Biochemist: This site mixes exposed hydrophobic side chains with charges of both signs, so a binder has to cover the greasy parts without stranding polar groups away from water. What are the molecules?

Structural biologist: The target is a DUF4160 domain-containing protein from Alphaproteobacteria, possibly just one domain of it, and the binder is an antibody Fv. Every structure here, and every gain, loss or tie, is a computed estimate rather than a measurement.

Biochemist: The target sequence is: MATVFHSQRRYRVVVYSNDHPPSHVHVLGKGCEARYRLNCPDGPVSLWDYEGDWAFRHIVELGEEIAARLEACCAAWSRIHG

The starting design, numbered sequentially along each chain, is: VH: EVQLQESGPGLVKPGGSLSLSCAASGFTFSDYIMSWVRQTPERGLEWVAYIYKSGVSGYAPSTVKGRFTVSRDNAKNTLYLQMNSLTSEDTAVYYCAAYLWDENILTSYWGQGTLVTVSS VL: DIQMTQSPASLSASVGDRVTITCRASENIHKLLAWYQQKPGKSPKLLVYNGTSLEEGVPSRFSGSGSGTDFSLTISSLQPEDFATYYCQHVGVQTTTFGSGTKLEIK

In silico complex, binder last:
């Protein structure tokens, strides 16, 4: 597991070492988890799946933060999954 | 009253360029994700691009990537689409759309659409 | 990319009929599905969001059902103003995909 960044609301955005394609990140925090497809290298970032009692505003904000850091997210995925 | 008004229709030859704009009023434009959606009788509704309030954007991957650029001016309440290297397959009605999620309630607004024709 | 399979492509019905239109997603989209009505020359109008939630001002004869991959829009007693084309939409927050549409015609 590699942390790519922490969101402004303190969610962790991570890549797991035992994940499988397609390229994606996990978001963890506040008893919730979500996955976002990256569609590397060029996007678009999209919500894939979620668990827990999400405030949907946070889902939207996280998508924006991940998309703004797409290059870093894709680099982290590539370092791990190659 | 909420309004989204796309710029007037355009006629362009293949290989040409066209800029669309969408003027918004009656809501807080800077809070919304903005989007372009196009429509033809043959293909129906097709998403083109989105843009977050911050300017972070994304594009439909195989049809418009590298040819189209979405942008917005939050001070002018205006959404833009720059379209380059146009082909006849880009002929469509283009809609401006706005989306906001608040708590799990979706708010969406659509413009009237503007016809873009790409023809010799 | 998520595919939305909408059926039927067209449907003929009479005023007062109950009609059901279906939409299937190629993968689990939870409840992230909207239904739109579009009349000729007009932009799409939101009817249902989050799979089942009726938009404000939409008549109660419209209802949405389903979650996951299988979704339906039902009109319980068709009115003359309901003859239109209907679209489902996967509202994936950032990206989106529309169904191919269902043209509802008077018979």
């Amino acid at each position: 597991m590699a942390t790519v960044f922490h969101s402004q609301r303190r969610y962790r955005v991570v890549v797991y070492s035992n994940d499988h394609p397609p390229s994606h990140v996990h978001v963890l925090g506040k008893g919730c988890e979500a996955r976002y497809r990256l569609n590397c290298p060029d996007g678009p970032v999209s919500l894939w799946d979620y668990e827990g009692d999400w405030a949907f505003r946070h889902i939207v904000e996280l998508g924006e933060e991940i998309a703004a850091r797409l290059e870093a997210c894709c680099a982290a995925w590539s370092r791990i999954h190659g | 009253e909420v309004q989204l008004q796309e710029s007037g229709p355009g006629l362009v030859k293949p290989g040409g360029s066209l800029s669309l704009s969408c003027a918004a009023s009656g809501f807080t434009f800077s809070d919304y994700i903005m989007s372009w959606v196009r429509q033809t009788p043959e293909r129906g509704l097709e998403w083109v691009a989105y843009i977050y309030k911050s300017g972070v954007s994304g594009y439909a991957p195989s049809t418009v990537k590298g040819r189209f650029t979405v942008s917005r001016d939050n001070a002018k309440n205006t959404l833009y689409l720059q379209m380059n290297s146009l082909t006849s397959e880009d002929t469509a009605v283009y809609y401006c759309a706005a989306y906001l999620w608040d708590e799990n309630i979706l708010t969406s607004y659509w413009g009237q659409g503007t016809l873009v024709t790409v023809s010799s | 990319d998520i595919q939305m399979t909408q059926s039927p492509a067209s449907l003929s019905a009479s005023v007062g009929d109950r009609v059901t239109i279906t939409c299937r997603a190629s993968e689990n989209i939870h409840k992230l599905l909207a239904w739109y009505q579009q009349k000729p020359g007009k932009s799409p109008k939101l009817l249902v969001y989050n799979g089942t939630s009726l938009e404000e001002g939409v008549p109660s004869r419209f209802s949405g059902s389903g979650s996951g991959t299988d979704f339906s829009l039902t009109i319980s007693s068709l009115q003359p103003e309901d003859f239109a084309t209907y679209y489902c939409q996967h509202v994936g927050v950032q990206t989106t995909t529309f169904g191919s549409g269902t043209k509802l015609e008077i018979k």

How do they meet?

Structural biologist: I'll mark antibody residues as heavy or light; the rest are the target's. The heavy CDRs reach a helical stretch bearing F56, R57, V60 and E64. The light CDRs share F56 and V60, and extend to the loop at P44 and the strand from L47 to Y50.

Biochemist: What happens with heavy Y50F in CDR-H2 and light H30S in CDR-L1?

Structural biologist: The variant ranks about level with the starting design, which remains the current lead. Heavy F50 rests against P44 as the tyrosine does. Light S30 still touches the target's Y50 but loses the histidine's hydrogen bond to D49. Heavy N104 gains a bond to the F56 backbone, which may compensate.

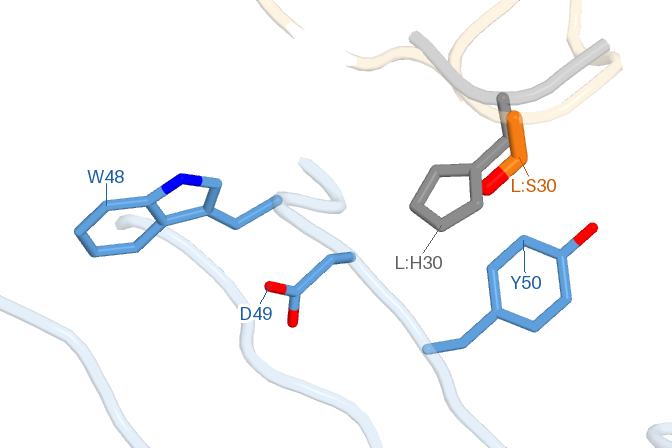
Light H30S near target W48, D49 and Y50, with the old side chain gray, the new one orange and target residues blue. Only one of the repeated predictions is pictured each time, with dashes for its possible hydrogen bonds; the text goes by what most predictions agree on, which may be fewer bonds.

Biochemist: And heavy L100Y, in CDR-H3?

Structural biologist: Predicted binding is essentially unchanged, so it is not kept. The leucine has no consistent partner, and the tyrosine only grazes R57. Heavy N104 gains its bond to the F56 backbone, while light H30 loses its bond to D49.

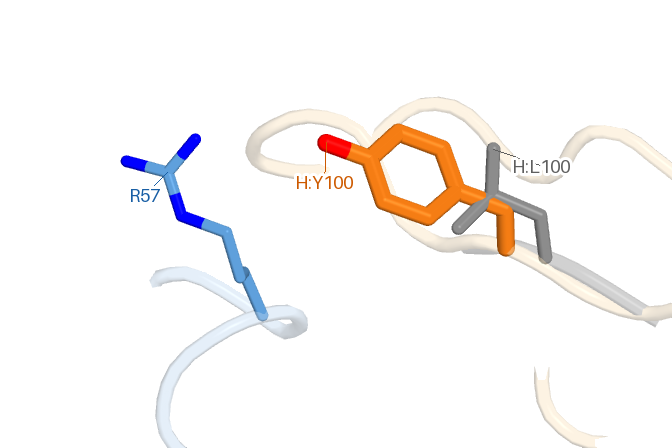
Heavy L100Y beside target R57.

Biochemist: What about heavy Y52L in CDR-H2 with heavy N104S in CDR-H3?

Structural biologist: That ranks far worse than the current lead. Heavy Y52 lies against G63 and E64 and hydrogen-bonds to the E64 backbone; leucine keeps only the packing with E64. Nearby heavy S54 also loses its bonds to E64. Position 104 just brushes F56 either way, so I suspect the change at 52, though the pair doesn't isolate it.

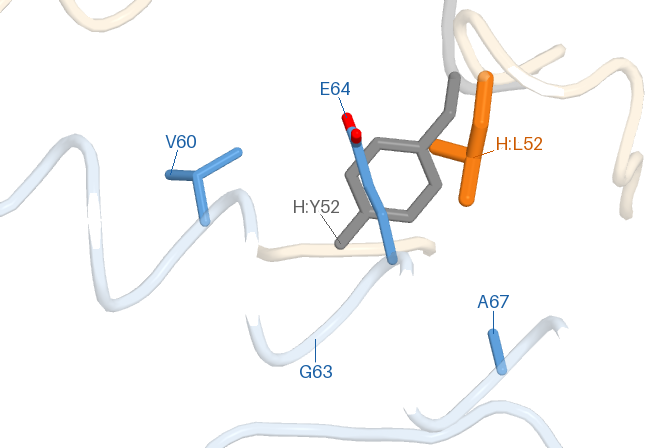
Heavy Y52L with target V60, G63, E64 and A67.

Biochemist: How do heavy Y52I, W101R and D102Y fare together?

Structural biologist: They underperform badly in silico. The complex can't be modelled reliably, so the new contacts are unknown. The variant removes the tyrosine at E64, the tryptophan covering F56 and V60, and the aspartate paired with R57. Any of those losses could matter.

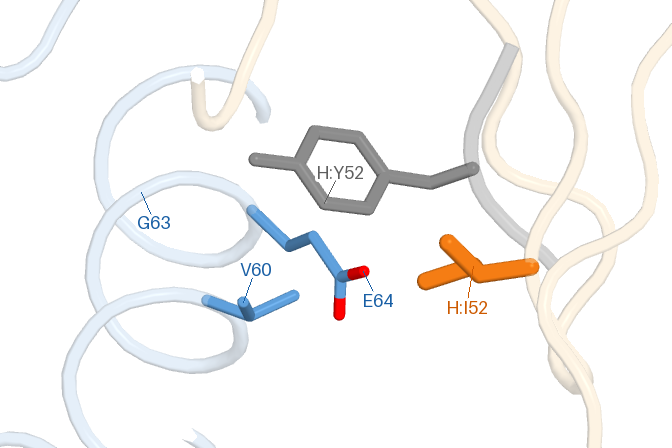
Heavy Y52I with target V60, G63 and E64.

Biochemist: Suppose heavy Y52V is paired with light G92Y, in CDR-L3.

Structural biologist: Predicted binding is much weaker, and the placement is again uncertain. Valine lacks the ring and hydroxyl that heavy Y52 brings to the helix. Light G92 only skims L47, and a tyrosine there might need more room, but the two effects can't be separated.

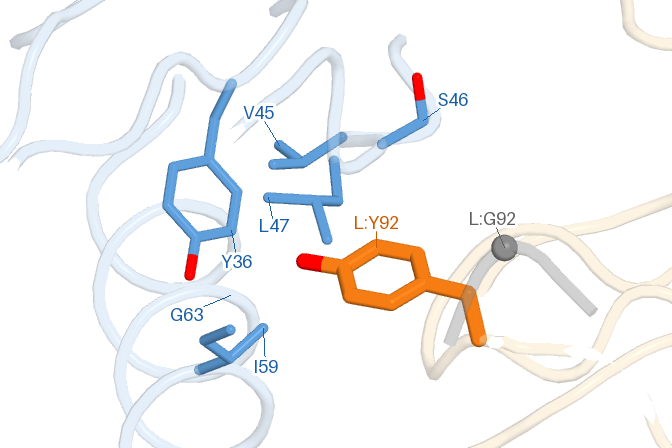
Light G92Y with target Y36, V45, S46, L47, I59 and G63.

Biochemist: What of heavy D102G with light G92R and V93L?

Structural biologist: It ties with the current lead and is not adopted. Heavy G102 gives up the salt bridge to R57. Light R92 lies along L47 and W48 and hydrogen-bonds to their backbone, so a large residue can fit there. Light L93 keeps V60 and trades F56 for Y36 and I59. The gains and losses plausibly cancel.

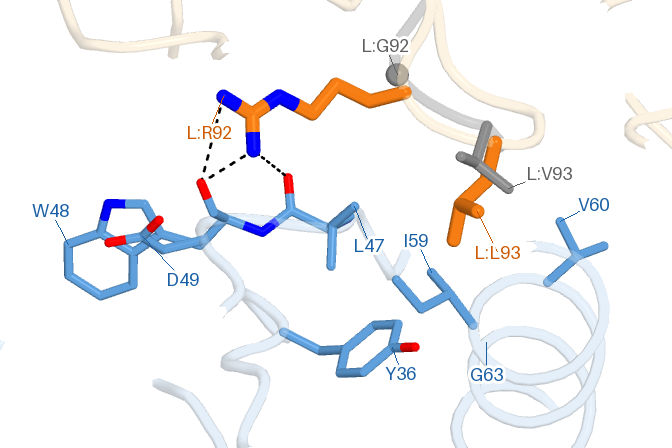
Light V93L and G92R with target Y36, L47, W48, D49, I59, V60 and G63.

Biochemist: And heavy Y52L alongside light T95N, in CDR-L3?

Structural biologist: This variant ranks worse. Leucine again loses G63 and the bond to the E64 backbone, and heavy S54 lets go of E64. Light N95 hardly reaches P44 and S46, where the threonine sits snugly. New polar contacts, including a salt bridge from heavy K53 to E64, apparently fail to make up the difference.

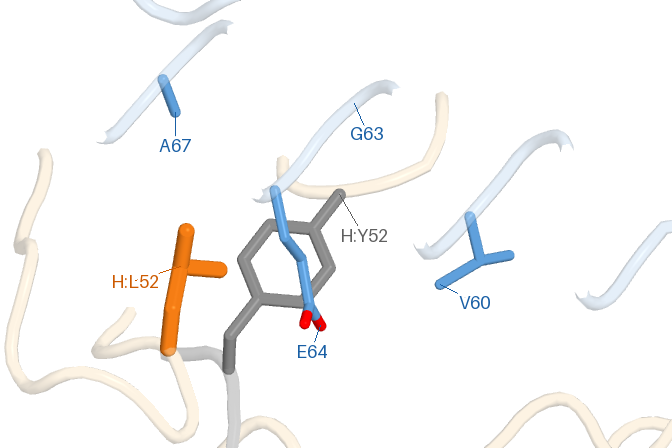
Heavy Y52L with target V60, G63, E64 and A67.

Biochemist: What do heavy Y52R and N104L give?

Structural biologist: Far weaker predicted binding, with no trustworthy arrangement of the complex. Arginine could in principle pair with E64, but it replaces a flat ring lying against the helix, while leucine removes the amide near F56. Without a dependable structure, the cause stays open.

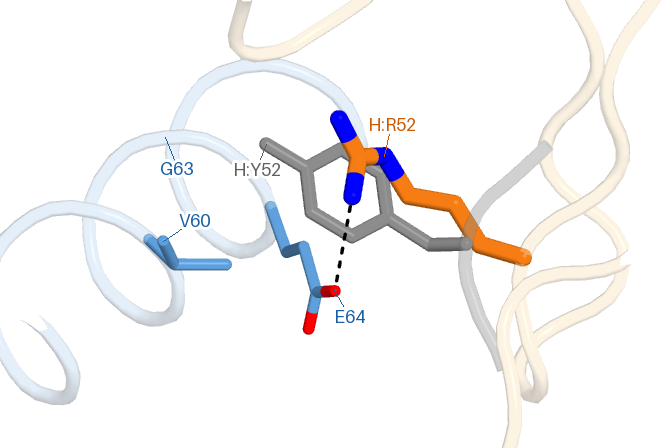
Heavy Y52R with target V60, G63 and E64.

Biochemist: How about heavy L100R with light L32F, in CDR-L1?

Structural biologist: The pair outperforms the starting design in silico and becomes the current lead. Light L32 touches only F56, whereas phenylalanine spans L47, F56 and I59, a hydrophobic patch suited to a broad ring. Heavy R100 finds no steady partner, which points toward the phenylalanine without proving it. The antibody also shifts: heavy E103 forms backbone hydrogen bonds with F56 and R57, while heavy Y52 loses G63 and its bond to the E64 backbone.

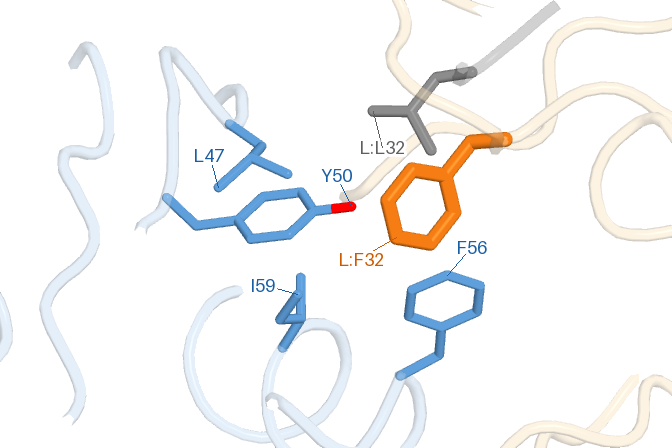
Light L32F with target L47, Y50, F56 and I59.

Biochemist: What does heavy N104V do on that background?

Structural biologist: It ranks far below the current lead. In the shifted arrangement, heavy N104 nestles against F56 and hydrogen-bonds to its backbone. Valine's side chain can't form that bond and makes no lasting contact. As this is a lone substitution, the small polar amide appears important here.

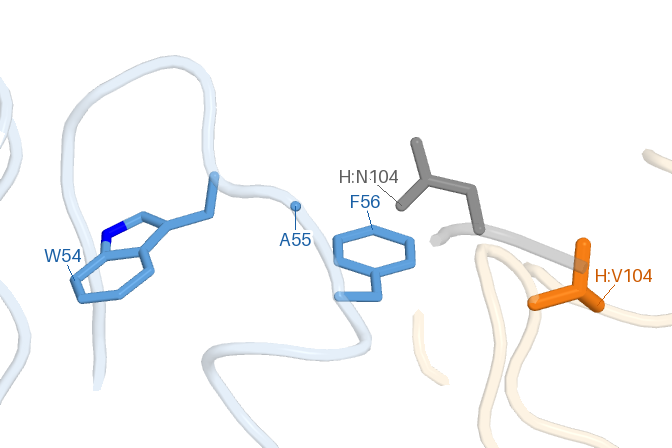
Heavy N104V with target W54, A55 and F56.

Biochemist: And light Q94L, in CDR-L3?

Structural biologist: Predicted binding is stronger, and this becomes the current lead. The glutamine touches P44, V45 and A67 and hydrogen-bonds to the V45 backbone. Leucine gives up that bond and settles against V45 and G63. Those surroundings are largely nonpolar, so burying a hydrocarbon probably costs less than burying an amide. Elsewhere, heavy Y52 gains V60 and heavy K53 pairs with E61.

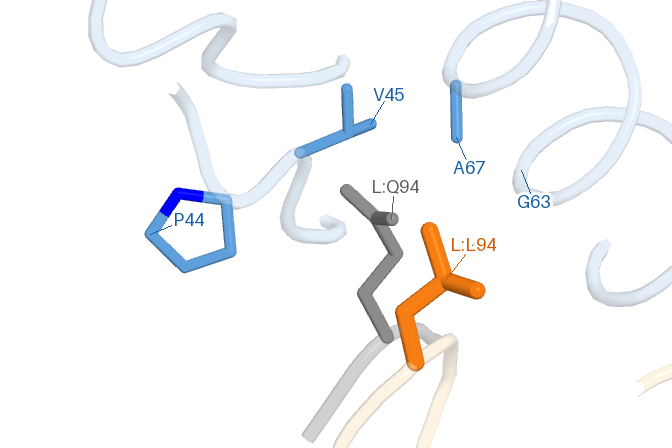
Light Q94L with target P44, V45, G63 and A67.

Biochemist: What follows from light F32H?

Structural biologist: The variant underperforms the current lead in silico. Histidine keeps F56 and gains packing and a hydrogen bond with the target's Y50, but loses L47. Light H30 also loses its bond to the W48 backbone. The smaller, more polar ring seems a poorer cover for this hydrophobic patch.

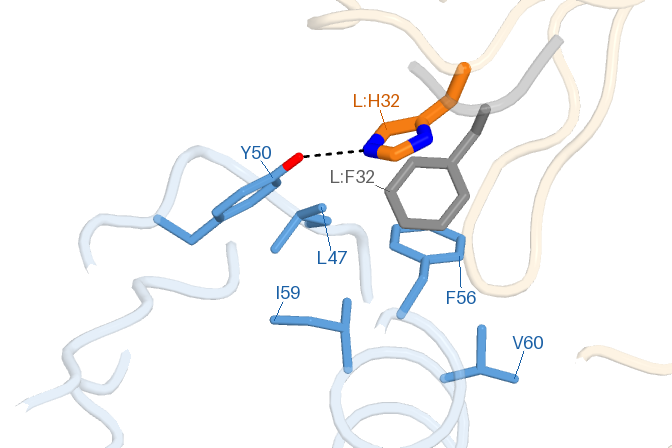
Light F32H with target L47, Y50, F56, I59 and V60.

Biochemist: What about heavy Y52D by itself?

Structural biologist: It ranks much worse. The tyrosine now lies across V60 and E64. Aspartate loses V60 and puts a negative charge beside E64, and heavy S54 loses its hydrogen bonds to that glutamate. Repulsion and lost packing probably both contribute, even though heavy K53 switches its salt bridge from E61 to E64.

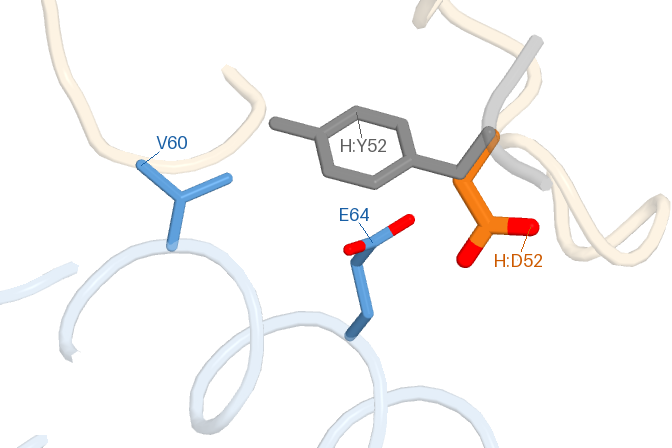
Heavy Y52D with target V60 and E64.

Biochemist: How does heavy E103M, in CDR-H3, compare?

Structural biologist: Its predicted binding is weaker than the current lead's. The backbone hydrogen bonds with F56 and R57 survive, but methionine can only lean against R57, where glutamate forms a salt bridge. Heavy D102 loses its bridge to R57 too. That arginine seems to prefer polar company.

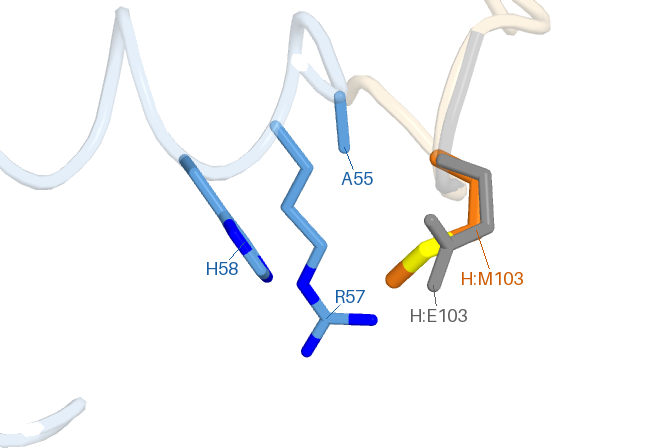
Heavy E103M with target A55, R57 and H58.

Biochemist: Take heavy V56K in CDR-H2, with light F32W and, in CDR-L2, light N50Y.

Structural biologist: That combination underperforms by a wide margin in silico, and where the antibody sits is unclear. In the current lead, heavy V56 touches E64 and A68, while light F32 and N50 both meet the target's F56. Enlarging both light residues could crowd that ring, but the lysine may also be responsible.

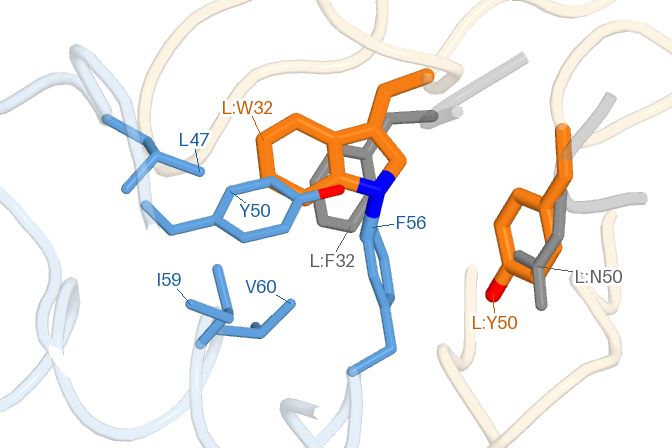
Light F32W and N50Y with target L47, Y50, F56, I59 and V60.

Biochemist: And heavy Y52F and K53G, together with light L94Y?

Structural biologist: The ranking is far worse. Heavy F52 keeps E64 but loses V60, and heavy G53 drops the lysine's salt bridge to E61 and backbone bond to E64. Light Y94 touches V45 and bonds to its backbone but leaves G63. The grip on the helix seems to loosen, though no single substitution can be blamed.

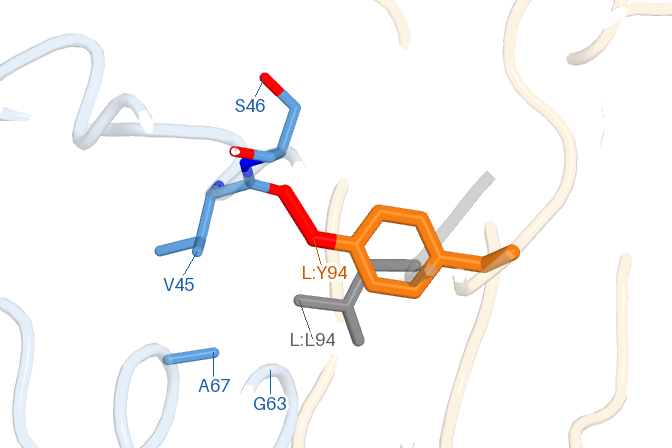
Light L94Y with target V45, S46, G63 and A67.

Biochemist: What happens with heavy R100Y and W101Y, plus light T96S in CDR-L3?

Structural biologist: This ranks better and becomes the current lead. Heavy Y100 lies against R57 and hydrogen-bonds to it, where the arginine has no stable contact. Heavy Y101 covers F56, R57 and V60 as the tryptophan does, and light position 96 has no steady contact either way. The salt bridges from heavy K53 and D102 disappear. Replacing a positive charge near R57 with a hydrogen-bonding ring may help, but that tyrosine makes no difference in the starting design, so context or the other substitutions probably matter.

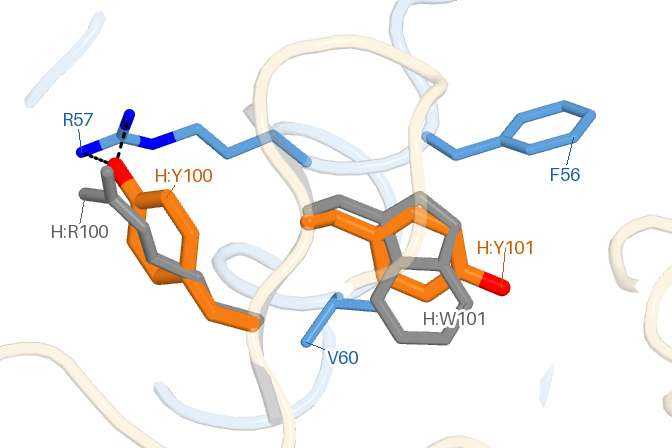
Heavy W101Y and R100Y with target F56, R57 and V60.

Biochemist: Which design is best overall?

Structural biologist: That one. It ranks far better than the start, and its interface is predicted with confidence. It carries heavy L100Y and W101Y, and light L32F, Q94L and T96S.

Its sequence is: VH: EVQLQESGPGLVKPGGSLSLSCAASGFTFSDYIMSWVRQTPERGLEWVAYIYKSGVSGYAPSTVKGRFTVSRDNAKNTLYLQMNSLTSEDTAVYYCAAYYYDENILTSYWGQGTLVTVSS VL: DIQMTQSPASLSASVGDRVTITCRASENIHKFLAWYQQKPGKSPKLLVYNGTSLEEGVPSRFSGSGSGTDFSLTISSLQPEDFATYYCQHVGVLTSTFGSGTKLEIK

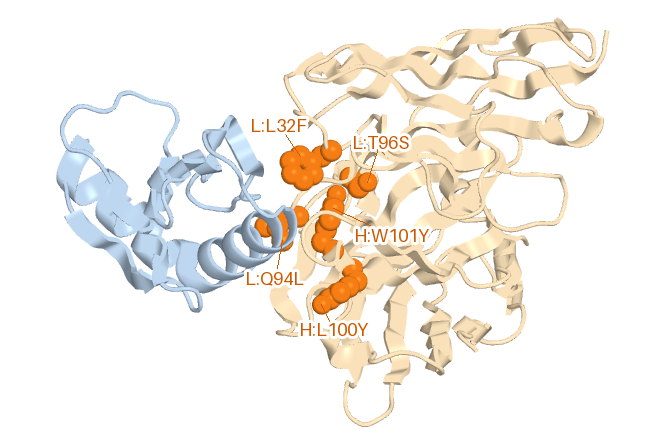
The whole final complex, with the target pale blue, the binder pale orange and side chains that differ from the start as orange spheres.

Biochemist: So what does this target want from a binder?

Structural biologist: The predictions favor nonpolar cover for its hydrophobic surfaces: phenylalanine at light 32 over L47, F56 and I59, leucine at light 94 by V45 and A67, and an aromatic ring at heavy 101 over F56 and V60. They favor keeping heavy Y52 against V60 and E64, with heavy S54 hydrogen-bonding to E64. Every variant replacing that tyrosine ranks lower, although only aspartate is tried alone.

Where the helix begins, they favor polar partners: heavy N104 bonding to the F56 backbone, glutamate at heavy 103 beside R57 and, in the final context, tyrosine at heavy 100. They disfavor a negative charge beside E64, valine at heavy 104, methionine at heavy 103 and histidine at light 32. An added hydrogen bond is no guarantee of stronger predicted binding; matching each side chain to the polarity of its surroundings appears to matter more.